Engineer: The target is a Stappiaceae protein containing an Activator of Hsp90 ATPase homologue 1/2-like C-terminal domain. Its sequence is: MSAVQIDLAKECQAPAEHLWDILVSPRLWWGEGVVLDPVSGGRFFEPWKDAAGEHHTHGRVLEIQAPNFLLLKWWDEGWSFETEVSFQISALKAGSHIRLVHSGWQAAPEAEQRDLIAAHRQGWSYHLENLVTFAGKN

The binder is a nanobody, numbered sequentially along its chain, and it starts as: QWQLVESGGGLVQAGGSLRLSCTASGFTVSDYIIGWYRQTAGNEREWVAQIINIGSTNYADSVKGRFTISRDNAKNTVYLQMNSLKPEDTAVYYCAAMDVLHAYRKHWGQGTPVTVSS

This is the structural model for those sequences.
Amino acid sequence: MSAVQIDLAKECQAPAEHLWDILVSPRLWWGEGVVLDPVSGGRFFEPWKDAAGEHHTHGRVLEIQAPNFLLLKWWDEGWSFETEVSFQISALKAGSHIRLVHSGWQAAPEAEQRDLIAAHRQGWSYHLENLVTFAGKN
Amino acid sequence: QWQLVESGGGLVQAGGSLRLSCTASGFTVSDYIIGWYRQTAGNEREWVAQIINIGSTNYADSVKGRFTISRDNAKNTVYLQMNSLKPEDTAVYYCAAMDVLHAYRKHWGQGTPVTVSS
């Protein structure tokens, strides 16, 4: 039984409050067009491209408790299902820790689940590394 | 229109070398994951190597130490240097471009055949 959710964690040299500030400003670590309104009910938006043109990923803030917890509803345009992404930040003695969980994949068509999970796990691993590196340097 | 054009394939003796090229148009290779894959008749495409947008590289175990992926941003081109070739490396080699988070959608080149004779 392969993992049915994505569950990643990284440490950051920055304090939790600073890591949080960077997390909720995705233009800084993800990309210029990525939008997050960090309030309950706030919008998430990510434009991205492939050969077929521009695509959009949407999200909605389901829960937010600064500087520790963010829960997003998450879906691509054209999906018949929605998923959830959570970020949990905790303070360490020196620095901070962030855990990302992307769940709800069981709602996706069964034939697509493994590829969707693998692709998002790879991409989140790179994005989390960029996040903690940027926050640690700035 | 996005295009990926592979070149550099051909016939080579075992122990020899080839350099494959993957030239992109319509997008910037350094904004995406670019991967090399290979396929033999009747089989699914097998991942070989990739270079991600920030420059890090990864390789399949079967090619580590023999193959090197690299990128020339000025030419918008990714290379696969294949050394110490073996007959089991015989395949059609494809490059693919994919978004960092959305790699479940790949854009493929047309492929370049490589034959390694014993």

Where does it sit on the target?

Analyst: Against a helix that includes target Leu116 to Asn130, and against nearby strands and a loop bearing target Glu46, Trp48, Asp50 and Asp76. All structures and binding effects here are computed, not measured. Each variant is compared with the template, meaning the best design so far, and every mutation is in the binder.

Engineer: Would p.Ile33Pro, in CDR1, tighten or loosen the grip on the target?

Analyst: Loosen it greatly, the prediction says, leaving no reliable pose. Binder Ile33 only grazes target Gln122 and Tyr126, so lost contacts explain little. Proline lacks a backbone NH and may distort the base of CDR1.

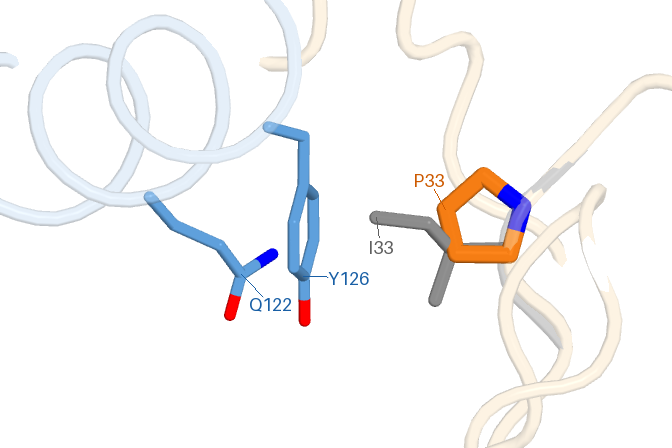
The p.Ile33Pro variant is laid onto the template's pose, with the old side chain gray, the new one orange, and target Gln122 and Tyr126 blue. Throughout, dashed lines are the polar contacts of just the one model drawn; a bond that most other predictions lack is treated as absent in the text.

Engineer: Is binding impaired by p.Tyr104Lys, in CDR3?

Analyst: Yes, predicted binding is severely impaired. Binder Tyr104 hydrogen-bonds to target Asp76 and rests against target Leu116, Ala119 and His120. With lysine, the binder cannot be placed with confidence, perhaps because a flexible chain cannot replace a flat ring.

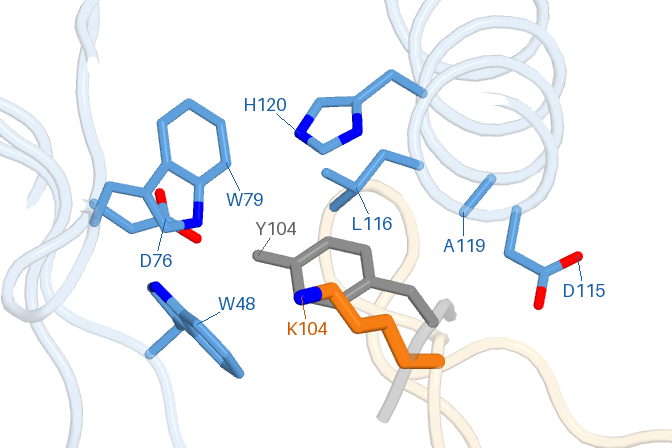
The p.Tyr104Lys mutation is shown with target Asp76, Leu116, Ala119 and His120.

Engineer: Would p.Ile33Leu help or hurt the interaction?

Analyst: Neither, really; the prediction is about the same, and the template stays. Leucine still brushes target Gln122 but loses the faint touch on target Tyr126, which apparently matters little.

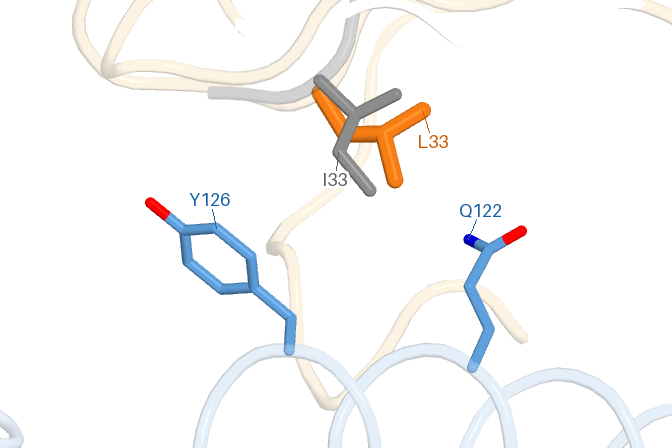
The p.Ile33Leu mutation is shown beside target Gln122 and Tyr126.

Engineer: What does p.Tyr104Gly do to the binder's affinity?

Analyst: It sharply lowers the predicted affinity, and no dependable pose emerges. Glycine has neither a ring to lay against the target helix nor a hydroxyl for target Asp76, and it may also make CDR3 floppier.

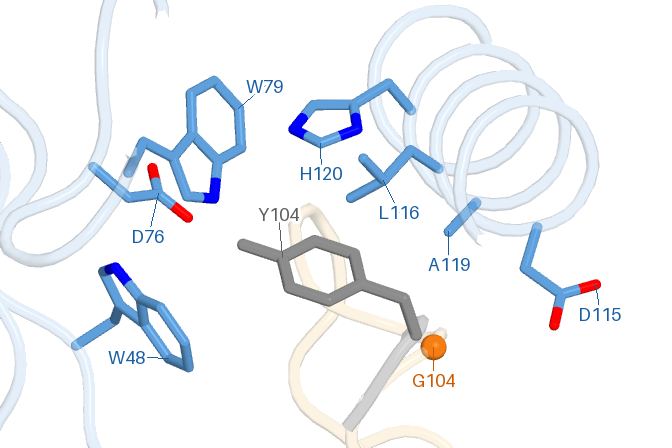
The p.Tyr104Gly variant is laid onto the template's pose near target Asp76, Leu116, Ala119 and His120.

Engineer: Is binding preserved in the p.Ala103Leu variant?

Analyst: No, it's predicted to be reduced. This CDR3 alanine just skims target Ala119 and Gln122, whereas leucine presses against target Gln122 and Gly123. More contact need not mean a better fit, and the extra bulk may crowd the helix.

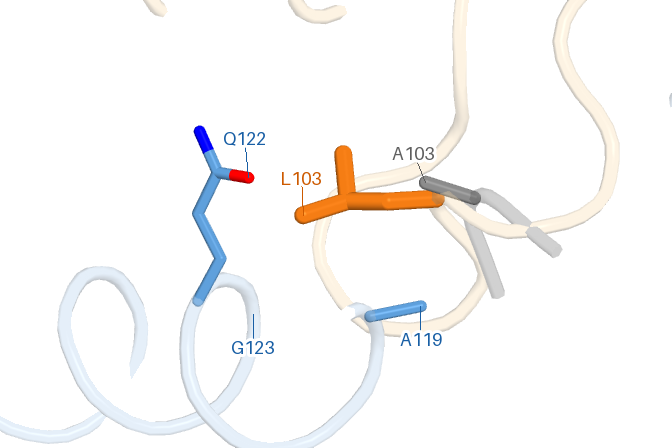
The p.Ala103Leu mutation is shown with target Ala119, Gln122 and Gly123.

Engineer: Would p.Arg105Trp tighten or loosen the grip?

Analyst: Loosen it drastically, as modelled. Binder Arg105, in CDR3, lies against target Trp48 and forms a salt bridge with target Asp50. Tryptophan yields no trustworthy pose, plausibly because it is rigid and has no charge to offer the aspartate.

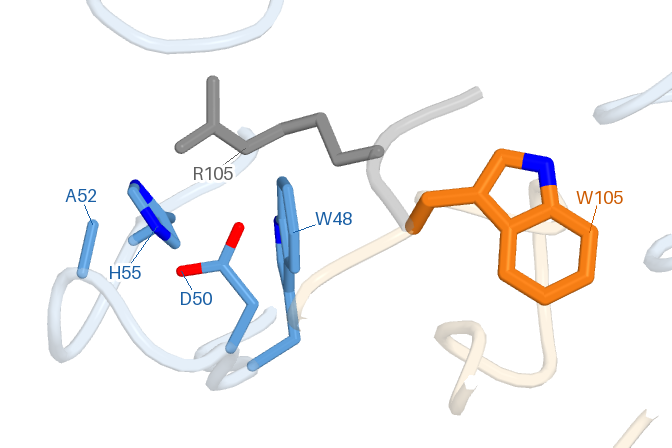
The p.Arg105Trp variant is laid onto the template's pose near target Trp48 and Asp50.

Engineer: Is binding impaired by p.Leu101Trp?

Analyst: Yes, it's expected to be badly impaired. Binder Leu101 reaches from CDR3 into a largely aromatic pocket of target Trp30, Trp74, His120, Gly123, Trp124 and His127. Tryptophan is also hydrophobic but probably too large, and the binder's placement becomes uncertain.

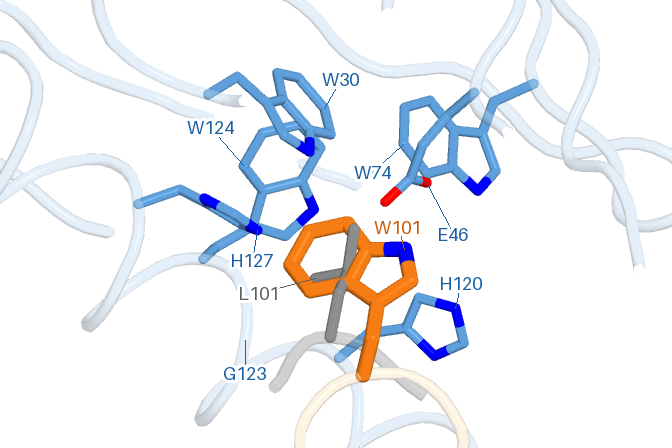
The p.Leu101Trp mutation is shown among target Trp30, Trp74, His120, Trp124 and His127.

Engineer: Would p.Ile54Arg, in CDR2, help or hurt the interaction?

Analyst: Help, by the prediction, so this variant becomes the template. Isoleucine hardly reaches target Asn130, while arginine lies against target Tyr126 and Asn130 and hydrogen-bonds to that tyrosine. A long chain with a polar tip seems to suit these polar neighbours. Nearby, binder Asn53 gains contact with target Tyr126, and binder Gln50 moves its hydrogen bond from target Tyr126 to Gln122.

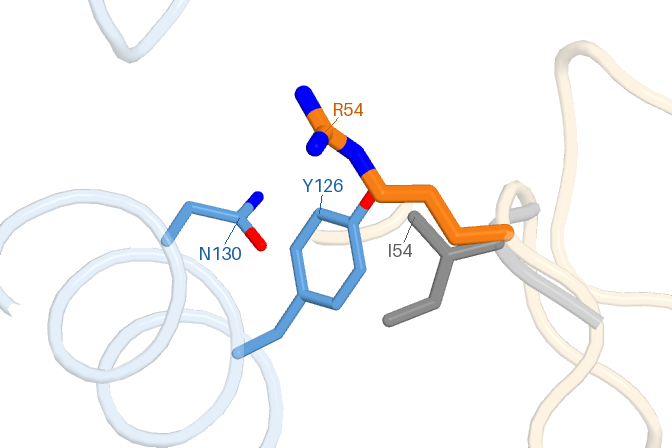
The p.Ile54Arg mutation is shown with target Tyr126 and Asn130.

Engineer: What does p.Tyr104Arg do to affinity?

Analyst: It lowers the computed affinity by a wide margin. Arginine forms salt bridges with target Glu46 and Asp76, hydrogen-bonds to target Thr57 and His120, and retains packing against target Ala119 and His120. However, the tyrosine's contact with target Leu116 is gone, and binder His102 no longer packs against target Glu46. The contacts alone don't explain so large a drop; stripping water from these charges may cost more than pairing them repays.

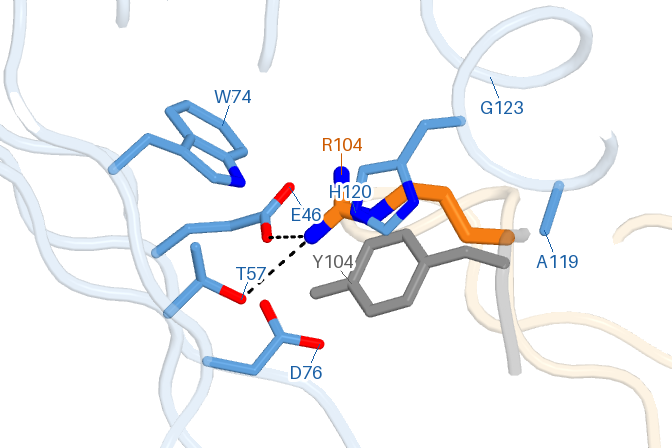
The template is laid onto the p.Tyr104Arg pose near target Glu46, Thr57, Asp76 and His120.

Engineer: Is binding preserved in the p.His102Arg variant?

Analyst: No, predicted binding is greatly reduced. Binder His102, in CDR3, nestles against target Glu46 and Trp48 and hydrogen-bonds to both. Arginine could in principle pair with the glutamate, yet it gives no convincing pose, suggesting that the compact ring's geometry matters more than charge.

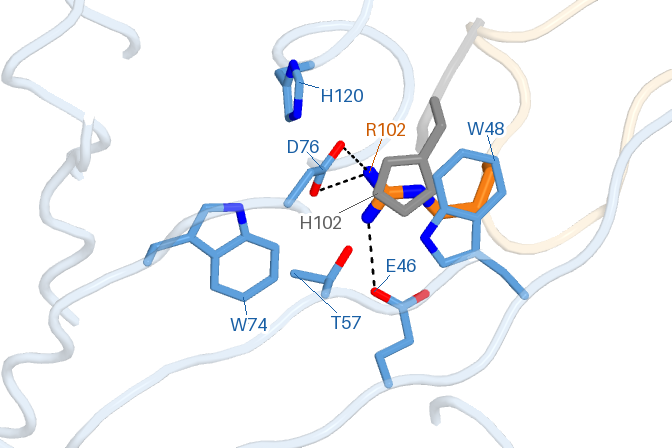
The p.His102Arg mutation is shown with target Glu46 and Trp48.

Engineer: Would p.Tyr104Ser tighten or loosen the grip?

Analyst: It's expected to loosen it a great deal, with no reliable pose. Serine keeps a hydroxyl, but is probably too short to bring it to target Asp76 or to cover target Leu116, Ala119 and His120.

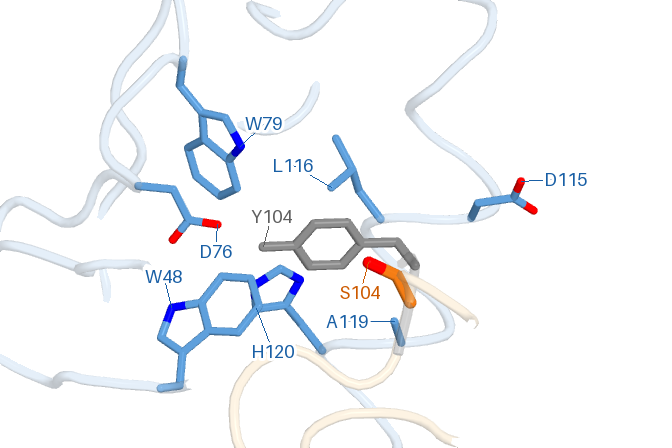
The p.Tyr104Ser variant is laid onto the template's pose near target Asp76, Leu116, Ala119 and His120.

Engineer: Is binding impaired by p.Asn53Pro, in CDR2?

Analyst: Not at all; predicted binding is enhanced, and the mutation joins p.Ile54Arg in the template. Proline leans on target Tyr126, as asparagine does. The gains are elsewhere: binder Ile33 settles against target Gln122, while binder Arg54 hydrogen-bonds to the backbone of target Tyr126 and meets target Glu129. Proline may hold CDR2 in a favorable shape.

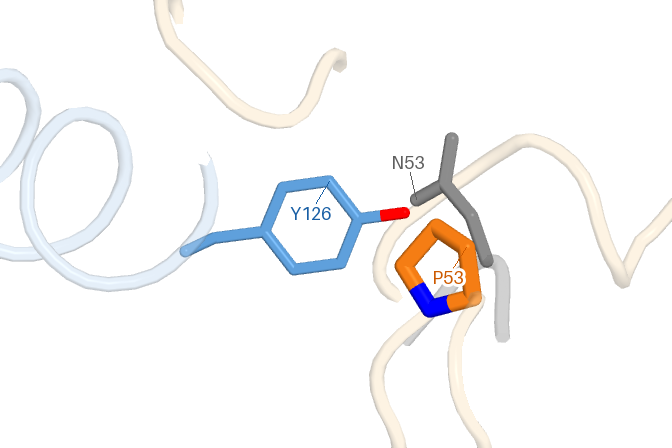
The p.Asn53Pro mutation is shown beside target Tyr126.

Engineer: Would p.Tyr32Glu, in CDR1, help or hurt the interaction?

Analyst: Hurt it severely, by the prediction, leaving the pose in doubt. Binder Tyr32 makes only glancing contact with target Lys49, which doesn't account for the loss. The ring may instead support the binder's own loops.

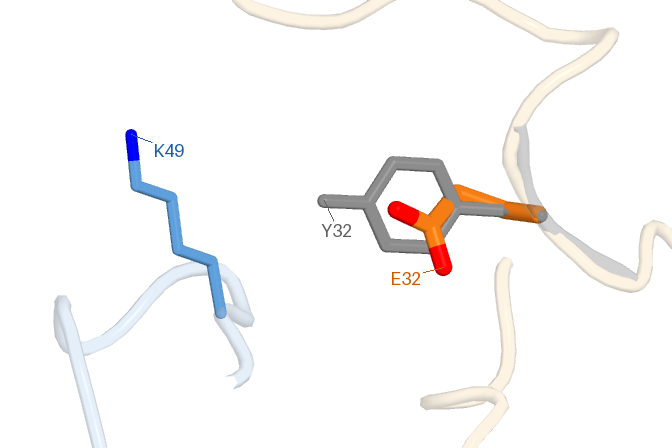
The p.Tyr32Glu variant is laid onto the template's pose near target Lys49.

Engineer: What does p.His107Leu do to affinity?

Analyst: It lowers the modelled affinity. Either residue at this CDR3 position sits against target Ala51. With leucine, binder Tyr32 gains a hydrogen bond to the backbone of target Lys49 and binder Ala103 packs against target Ala119, but binder Arg54 loses its packing with target Glu129. That mixed exchange offers no clear explanation.

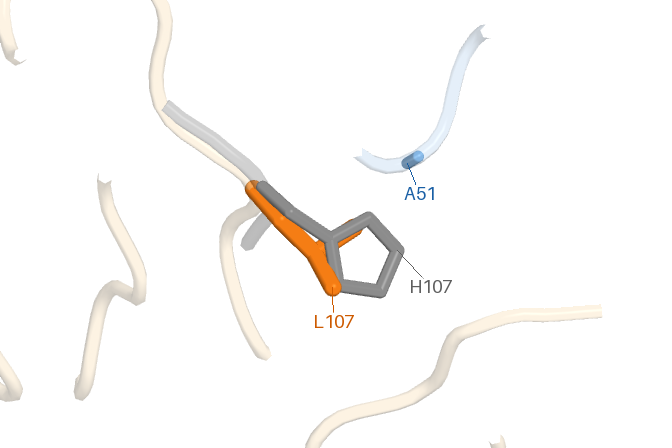
The p.His107Leu mutation is shown beside target Ala51.

Engineer: Is binding preserved in the p.Tyr104Met variant?

Analyst: No, it's predicted to fall steeply, with no dependable placement. Methionine is hydrophobic, but has no ring and cannot donate a hydrogen bond to target Asp76. Taken with the other replacements here, this suggests the site needs tyrosine's combination of shape and hydroxyl.

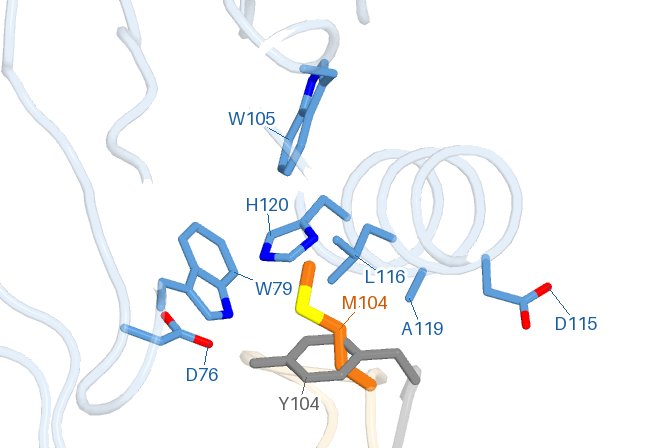
The p.Tyr104Met variant is laid onto the template's pose near target Asp76, Leu116, Ala119 and His120.

Engineer: Would p.Ile52Asp, in CDR2, tighten or loosen the grip?

Analyst: Tighten it, as modelled, so the mutation enters the template. Aspartate rests against target Tyr126 just as isoleucine does, so the contacts don't explain the gain. It might steady the CDR2 turn or help orient binder Arg54.

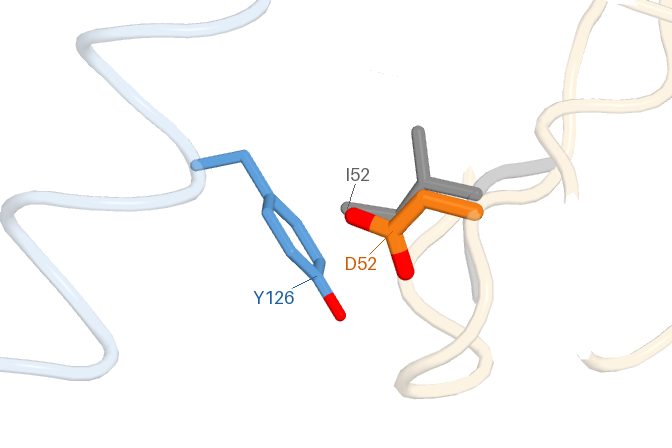
The p.Ile52Asp mutation is shown beside target Tyr126.

Engineer: Which design is best overall?

Analyst: The one carrying p.Ile52Asp + p.Asn53Pro + p.Ile54Arg, which is predicted to bind far better than the start, with a confidently modelled interface. Its sequence is: QWQLVESGGGLVQAGGSLRLSCTASGFTVSDYIIGWYRQTAGNEREWVAQIDPRGSTNYADSVKGRFTISRDNAKNTVYLQMNSLKPEDTAVYYCAAMDVLHAYRKHWGQGTPVTVSS

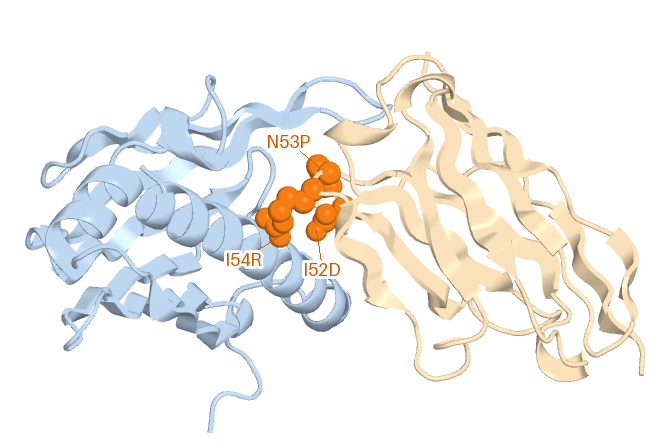
The whole final complex is shown with the target pale blue, the binder pale orange, and the side chains that differ from the start as orange spheres.

Engineer: So what does this target want from a binder?

Analyst: The predictions favor an interface carried by CDR3. Binder Leu101 fills the aromatic pocket with a medium-sized hydrophobic side chain, and binder His102 offers a compact hydrogen-bonding ring to target Glu46 and Trp48. Binder Tyr104 links the target helix to target Asp76, while binder Arg105 supplies a positive charge for target Asp50.

Around target Tyr126, they favor a CDR2 with a short acidic Asp52, a rigid Pro53 and a long, polar Arg54, each mutation's benefit seen only on the template that precedes it. Elsewhere in the binder, they favor keeping Tyr32 and His107, and accept isoleucine or leucine at 33. They argue against proline at 33, extra bulk at 101 or 103, and trading the rings at 102 or 104 for long, charged side chains, even where new salt bridges can form.